Client: The target is small ribosomal subunit protein bS6 from Alphaproteobacteria, possibly just one domain of it.

Its sequence is: MALYEHLLIARQDISAQAVDALATHLKTIVEGEGGKVEKQEYWGLRGLAYRIKKNRKGHYVLLNINAPAKAVIELERQLKINEDVLRFLTVKVEAFEVSSNKARRDDRADKPEAENTEELV

The starting minibinder is: QSFAKFLLRAFRNARSNGLRIQILETLILYGGISLAISTPESEMEAMKKTLKEAYKKAKDKKLKKMLKEALSVIEKSSILRDAFSRFKNR

In silico complex, binder last:
Amino acid sequence: MALYEHLLIARQDISAQAVDALATHLKTIVEGEGGKVEKQEYWGLRGLAYRIKKNRKGHYVLLNINAPAKAVIELERQLKINEDVLRFLTVKVEAFEVSSNKARRDDRADKPEAENTEELV
Amino acid sequence: QSFAKFLLRAFRNARSNGLRIQILETLILYGGISLAISTPESEMEAMKKTLKEAYKKAKDKKLKKMLKEALSVIEKSSILRDAFSRFKNR
């Protein structure tokens, strides 16, 4: 059993419900290997600096995973073939980041127009 | 937790250059505008310091290149952040 922080970036054109369904699918994979998703955090639809598969934005989701390594291996295997997934990153950690900066001073994280990456210059 | 703080923790904990490169690619994808909008100055400075130290120690050519690109993103973000701050604080 180890702790992992997992970042998922999903394609722009799926609904928030579809993003949640994708996260639930990942939870099922983790639980099937004897693990647990301790936290799911939706960070919003955010701009990308360059396009991936014609997406200029992506849905950012963070999962806190407590699981055996085989759960992460299977999780990543399925994400690699999922057409709704643009990027993912899994990092083994010693402890989860607990509520630090979650209420960040930058309301911008929740403001779509600030995330559209329009250059004012 | 901010995206910058997540990536910095990930970079510090990474045990392979392959993972370090993947983390830097993710930072570059997020981009300087997004960092400027969403990242406190202290997190930006900590990230800059960590990546500069890693750049000095890096022997892998690809890692060194990715660190240089990520540092460029951070520098652009700092400039944009200062400009945004002046406009918003008016």

Consultant: All structures and outcomes here are computed, so each verdict reflects a predicted interface score and no measured affinity.

Client: What does Thr26→Lys/Leu29→Glu do to the binder?

Consultant: This mutant ranks far lower, with no reliable binding pose. In the parent sequence, both residues sit in helix 2. Thr26 grazes the target's Leu7, Arg87 and Leu89, while Leu29 nestles against its Leu48, Tyr50, Ile52 and Arg87 and forms a backbone hydrogen bond with its Ala49. Charges probably suit this largely hydrophobic surface poorly, though neither swap can be blamed alone.

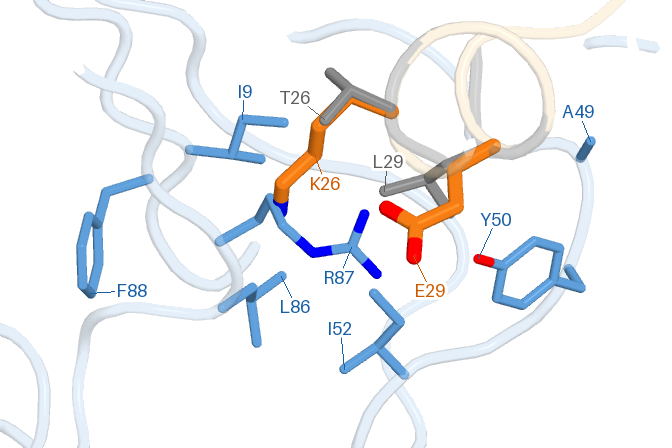
Thr26→Lys/Leu29→Glu is overlaid on the earlier pose near target Ala49, Tyr50, Ile52 and Arg87, with old side chains gray, new ones orange and target residues blue. The close-ups each come from a single predicted structure, whose polar contacts are dashed; a bond that most other predictions lack is treated as absent in the text.

Client: What about Phe6→Trp, in helix 1?

Consultant: The predicted effect is positive. Phe6 lies against the target's Glu5, Leu7, Trp43, Leu62 and Leu89. Tryptophan keeps those partners, reaches target Val91 and adds a hydrogen bond to Glu5. Its larger ring, with an NH donor, seems to suit a hydrophobic patch with an acidic edge. Trp6 joins the parent sequence.

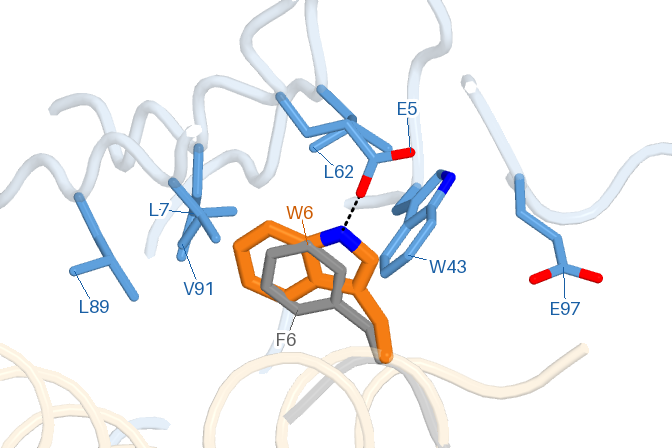
Phe6→Trp is shown among target Glu5, Leu7, Trp43, Leu62, Leu89 and Val91.

Client: How does Leu19→His fare?

Consultant: It is predicted to bind worse. Leu19, in helix 2, rests on target Val91, whereas histidine finds no lasting partner. The binder's Gln22 also leaves target Leu89, and its Arg15 comes near the like charge of target Lys92. A polar ring is probably a poor substitute for leucine here, so Leu19 stays.

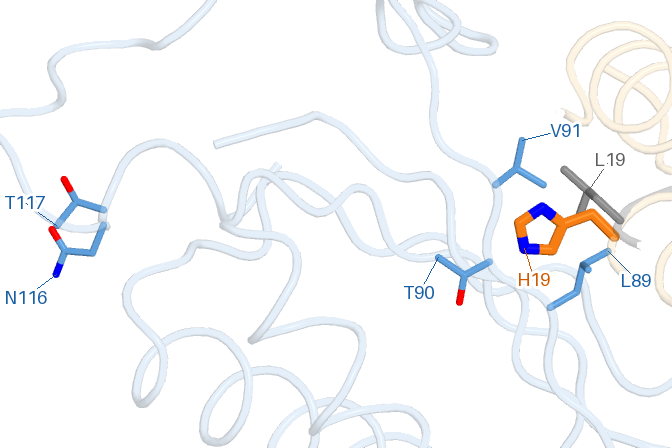
Leu19→His is shown beside target Leu89, Thr90 and Val91.

Client: And Leu19→Ile?

Consultant: That ranks about level with the parent sequence. Isoleucine only brushes target Thr90, and neither it nor the binder's Trp6 now packs against target Val91. Losing that packing evidently costs little, which suggests that histidine's trouble lies more in its polarity or shape. The swap is not kept.

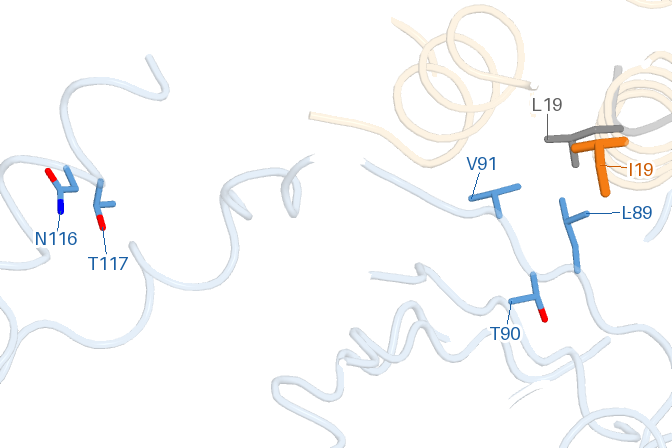
Leu19→Ile is shown near target Leu89, Thr90 and Val91.

Client: What happens with Ala14→Ser/Ser34→Asp?

Consultant: The pair is expected to reduce affinity. Binder position 14, in a loop, has no steady contact with either side chain. Ser34, in helix 3, hydrogen-bonds to the backbone of target Gly47, while aspartate merely skims Arg46 and Gly47. The lost bond is a plausible cause, but an indirect effect of Ser14 cannot be excluded. Both are dropped.

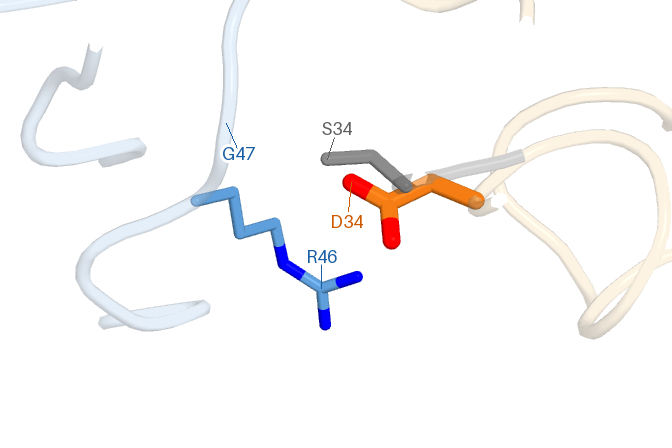
Ser34→Asp is shown next to target Arg46 and Gly47.

Client: How about Gly31→Ile, in the loop after helix 2?

Consultant: It is far inferior by the score. Glycine lightly touches target Ala49, whereas isoleucine lies against target Tyr60. The binder's Tyr30 gives up its hydrogen bond and packing with target Arg46 and meets target Ile9. Binder Glu25 gains a salt bridge to target Arg87, but binder Arg15 approaches target Lys92. I infer that this loop needs glycine's small size or backbone freedom, and the new contacts cannot compensate.

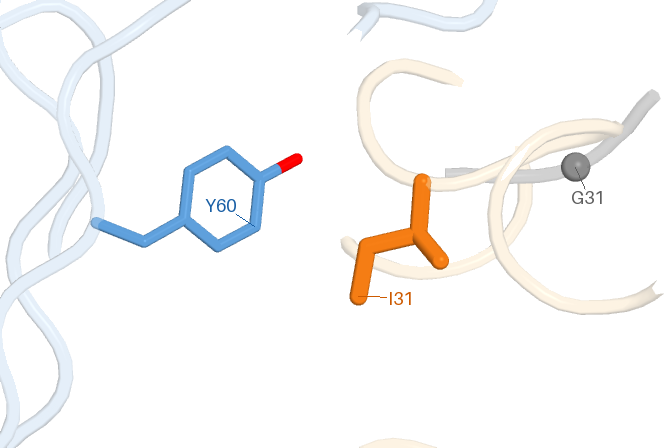
Gly31→Ile is shown with target Tyr60.

Client: What does Thr26→Tyr give?

Consultant: A large negative effect is predicted. In the current parent sequence, Thr26 sits against target Leu89. Tyrosine extends to the target's Leu7 and Ile9 as well and hydrogen-bonds to its Phe88 backbone, but the binder's Ile23 loses hold of Leu89. The ring may be too bulky for helix 2 to seat properly, so Thr26 remains.

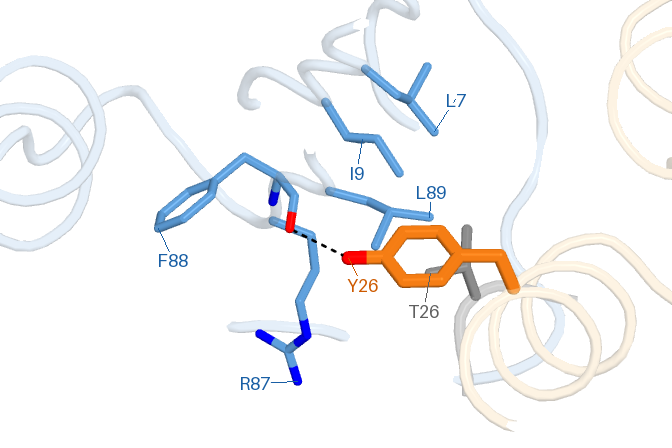
Thr26→Tyr is shown among target Leu7, Ile9, Arg87, Phe88 and Leu89.

Client: And Leu19→His/Gly31→Leu together?

Consultant: This mutant is predicted to bind much worse. No trustworthy pose emerges, so nothing can be said about what replaces Leu19's contact with target Val91 or Gly31's light touch on target Ala49. Histidine alone gives a smaller drop, suggesting that bulk at position 31 adds to the damage, in keeping with the isoleucine result.

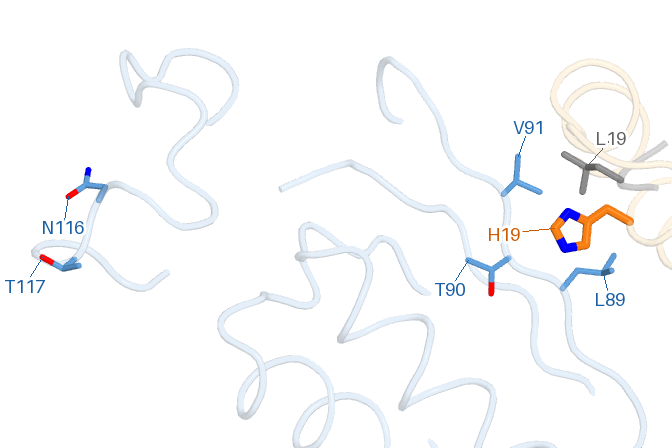
The Leu19→His swap of this pair is shown near target Leu89, Thr90 and Val91.

Client: What is the verdict on Glu25→Tyr?

Consultant: It ranks lower. Glu25, in helix 2, sits at the fringe of the target's Tyr50 and Arg87, and tyrosine makes no persistent contact. A negative charge near that arginine may help, although such light contacts do not settle the cause. Glu25 is retained.

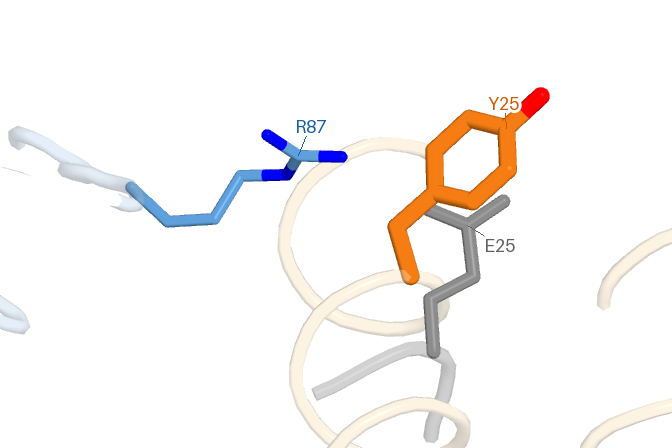
Glu25→Tyr is shown beside target Arg87.

Client: How does Thr26→Trp/Ser34→Trp compare?

Consultant: It is expected to reduce affinity sharply. Where Thr26 packs on target Leu89, tryptophan spreads across the target's Leu7, Leu8, Ile9, Arg87, Phe88 and Leu89, and binder Ile23 again loses Leu89. Trp34 leans on target Gly47 without serine's hydrogen bond. The resemblance to Tyr26 suggests crowding, but either swap could contribute, and neither is kept.

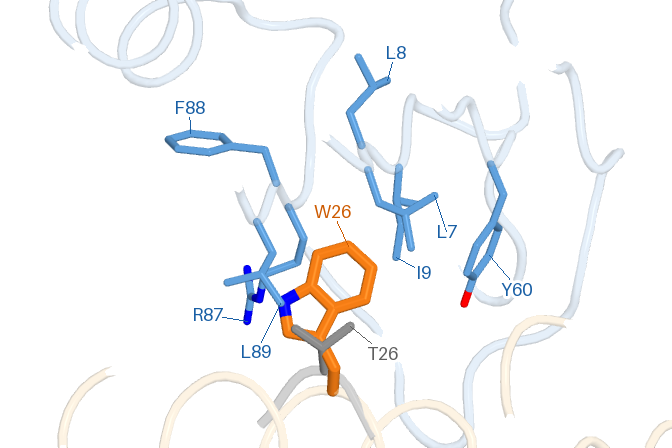
Thr26→Trp is shown among target Leu7, Leu8, Ile9, Arg87, Phe88 and Leu89.

Client: What about Ile28→Val?

Consultant: The predicted effect is neutral. Either side chain at this helix 2 position only grazes the target's Ala49 and Tyr50, so trimming it probably matters little. The salt bridge from binder Arg9 to target Glu5 disappears without an evident penalty. The parent sequence keeps Ile28.

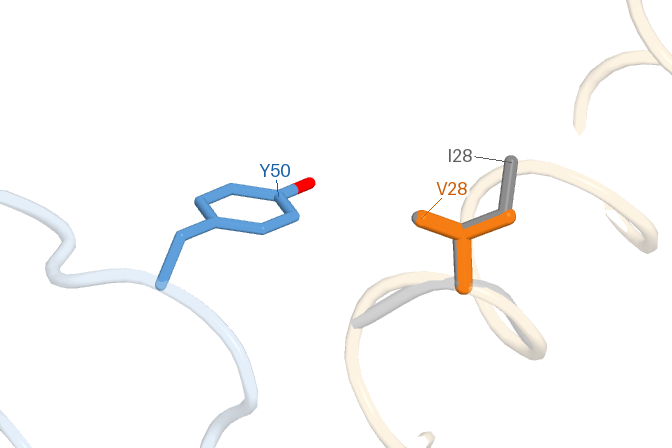
Ile28→Val is shown next to target Tyr50.

Client: And Phe3→Tyr/Ala10→Val, both in helix 1?

Consultant: That mutant is inferior by the score. Phe3 contacts the target's Leu7, Trp43 and Tyr60, and tyrosine keeps only the latter two. Val10 meets target Val91 just as alanine does. The pose shifts, and binder Ile23 comes off target Leu89. Added bulk at either position might nudge the binder aside, so both swaps are left behind without a clear culprit.

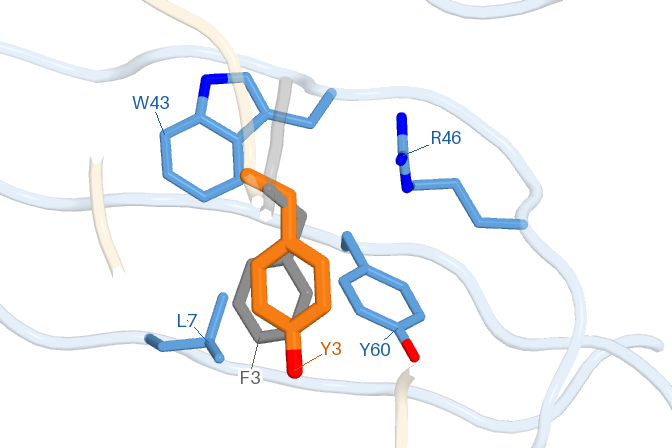
Phe3→Tyr is shown with target Leu7, Trp43, Arg46 and Tyr60.

Client: What does Phe3→Ile do?

Consultant: It is predicted to bind better. Isoleucine keeps the target's Trp43 and Tyr60 and trades Leu7 for Arg46 as the pose shifts. A compact, branched hydrophobe may fit beside those aromatic residues more comfortably than another ring. Losing Leu7 is therefore unlikely to explain the previous mutant by itself. Ile3 is carried forward.

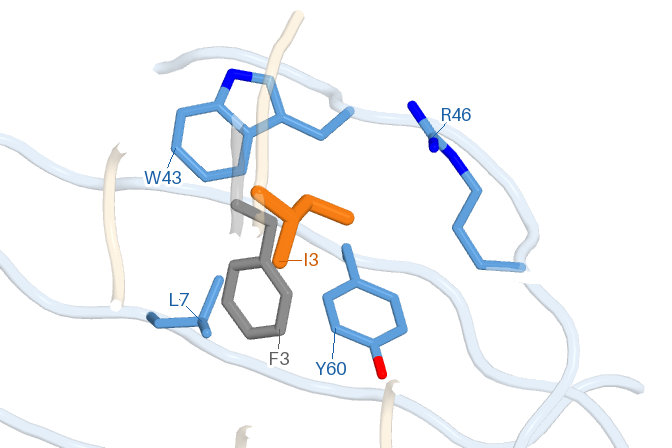
Phe3→Ile is shown among target Leu7, Trp43, Arg46 and Tyr60.

Client: How about Ser2→Lys/Gly32→Pro?

Consultant: The pair is expected to enhance affinity. Neither original residue has a stable target contact. Lys2, in helix 1, forms a salt bridge with target Glu41 and lies along target Trp43, while Pro32 brushes target Ala49. The pose moves, and binder Tyr30 leaves target Tyr60. Lysine offers the more visible explanation, but proline might steady the start of helix 3, so the credit cannot be divided. Both enter the parent sequence.

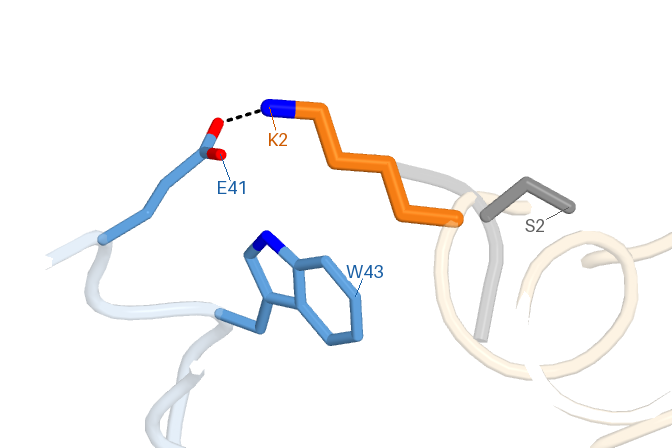
Ser2→Lys is shown beside target Glu41 and Trp43.

Client: What happens with Lys88→Arg?

Consultant: The ranking is essentially unchanged. This binder position, in helix 5, makes no sustained target contact with either residue, and the swap preserves the charge. It is not adopted.

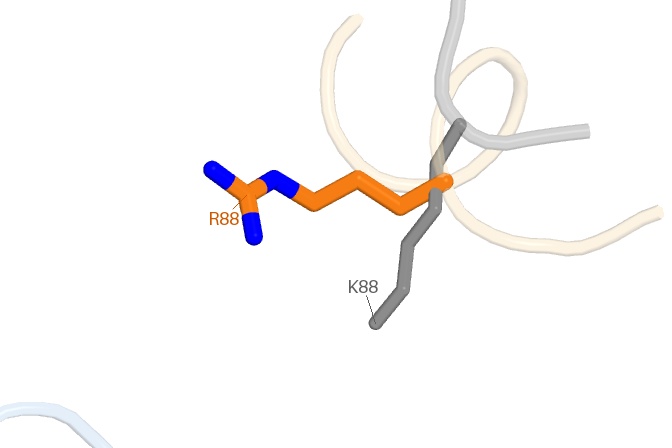
Lys88→Arg is shown with no target residue close enough to draw.

Client: And Ser34→Asn/Lys88→Arg?

Consultant: It is predicted to bind about as well as the parent sequence. Asparagine preserves serine's hydrogen bond to the target's Gly47 backbone, Arg88 still has no partner, and binder Tyr30 regains target Tyr60. This fits a preference for a small, neutral hydrogen-bonding residue at 34. Neither swap is kept.

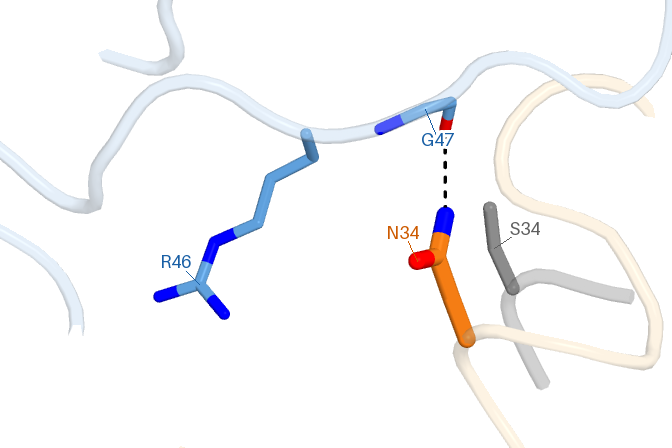
Ser34→Asn is shown near target Arg46 and Gly47.

Client: Which design is best overall?

Consultant: The one carrying Ser2→Lys/Phe3→Ile/Phe6→Trp/Gly32→Pro. It ranks far higher than the start, and its interface is confidently predicted.

Its sequence is: QKIAKWLLRAFRNARSNGLRIQILETLILYGPISLAISTPESEMEAMKKTLKEAYKKAKDKKLKKMLKEALSVIEKSSILRDAFSRFKNR

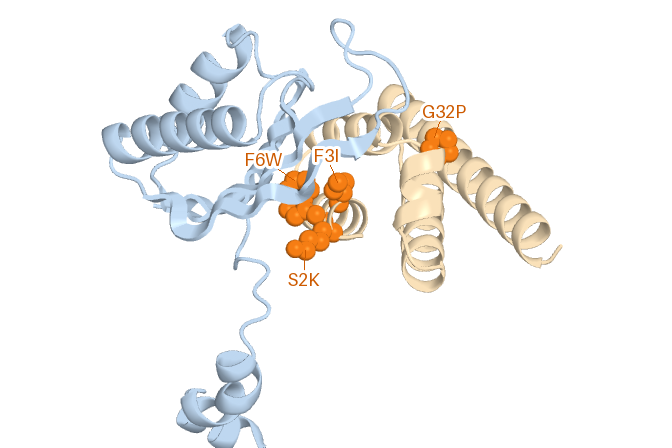
The final complex shows the target in pale blue, the binder in pale orange and the changed side chains as orange spheres.

Client: What does this target want from a binder?

Consultant: The predictions favor well-fitted hydrophobic packing across its strands, bordered by polar contacts. In helix 1, that means a branched hydrophobe at 3 against target Trp43, Arg46 and Tyr60, and tryptophan at 6, covering the patch around target Leu7, Leu62 and Leu89 while bonding to Glu5. Lys2 and Arg9 pair with target Glu41 and Glu5 respectively, although Lys2 is only assessed together with Pro32.

In helix 2, they favor an aliphatic residue at 19, Glu25 near target Arg87, Ile23 and a small Thr26 against target Leu89, and Leu29 against the target loop bearing Leu48, Tyr50 and Ile52. Beyond it, they favor glycine at 31 and serine or asparagine at 34, bonded to target Gly47.

They argue against bulk at 26 or 31, histidine at 19, tyrosine at 25, and charging 26 and 29 together. Extra contacts tend to rank poorly when they come at the expense of neighboring ones, particularly Ile23's hold on target Leu89.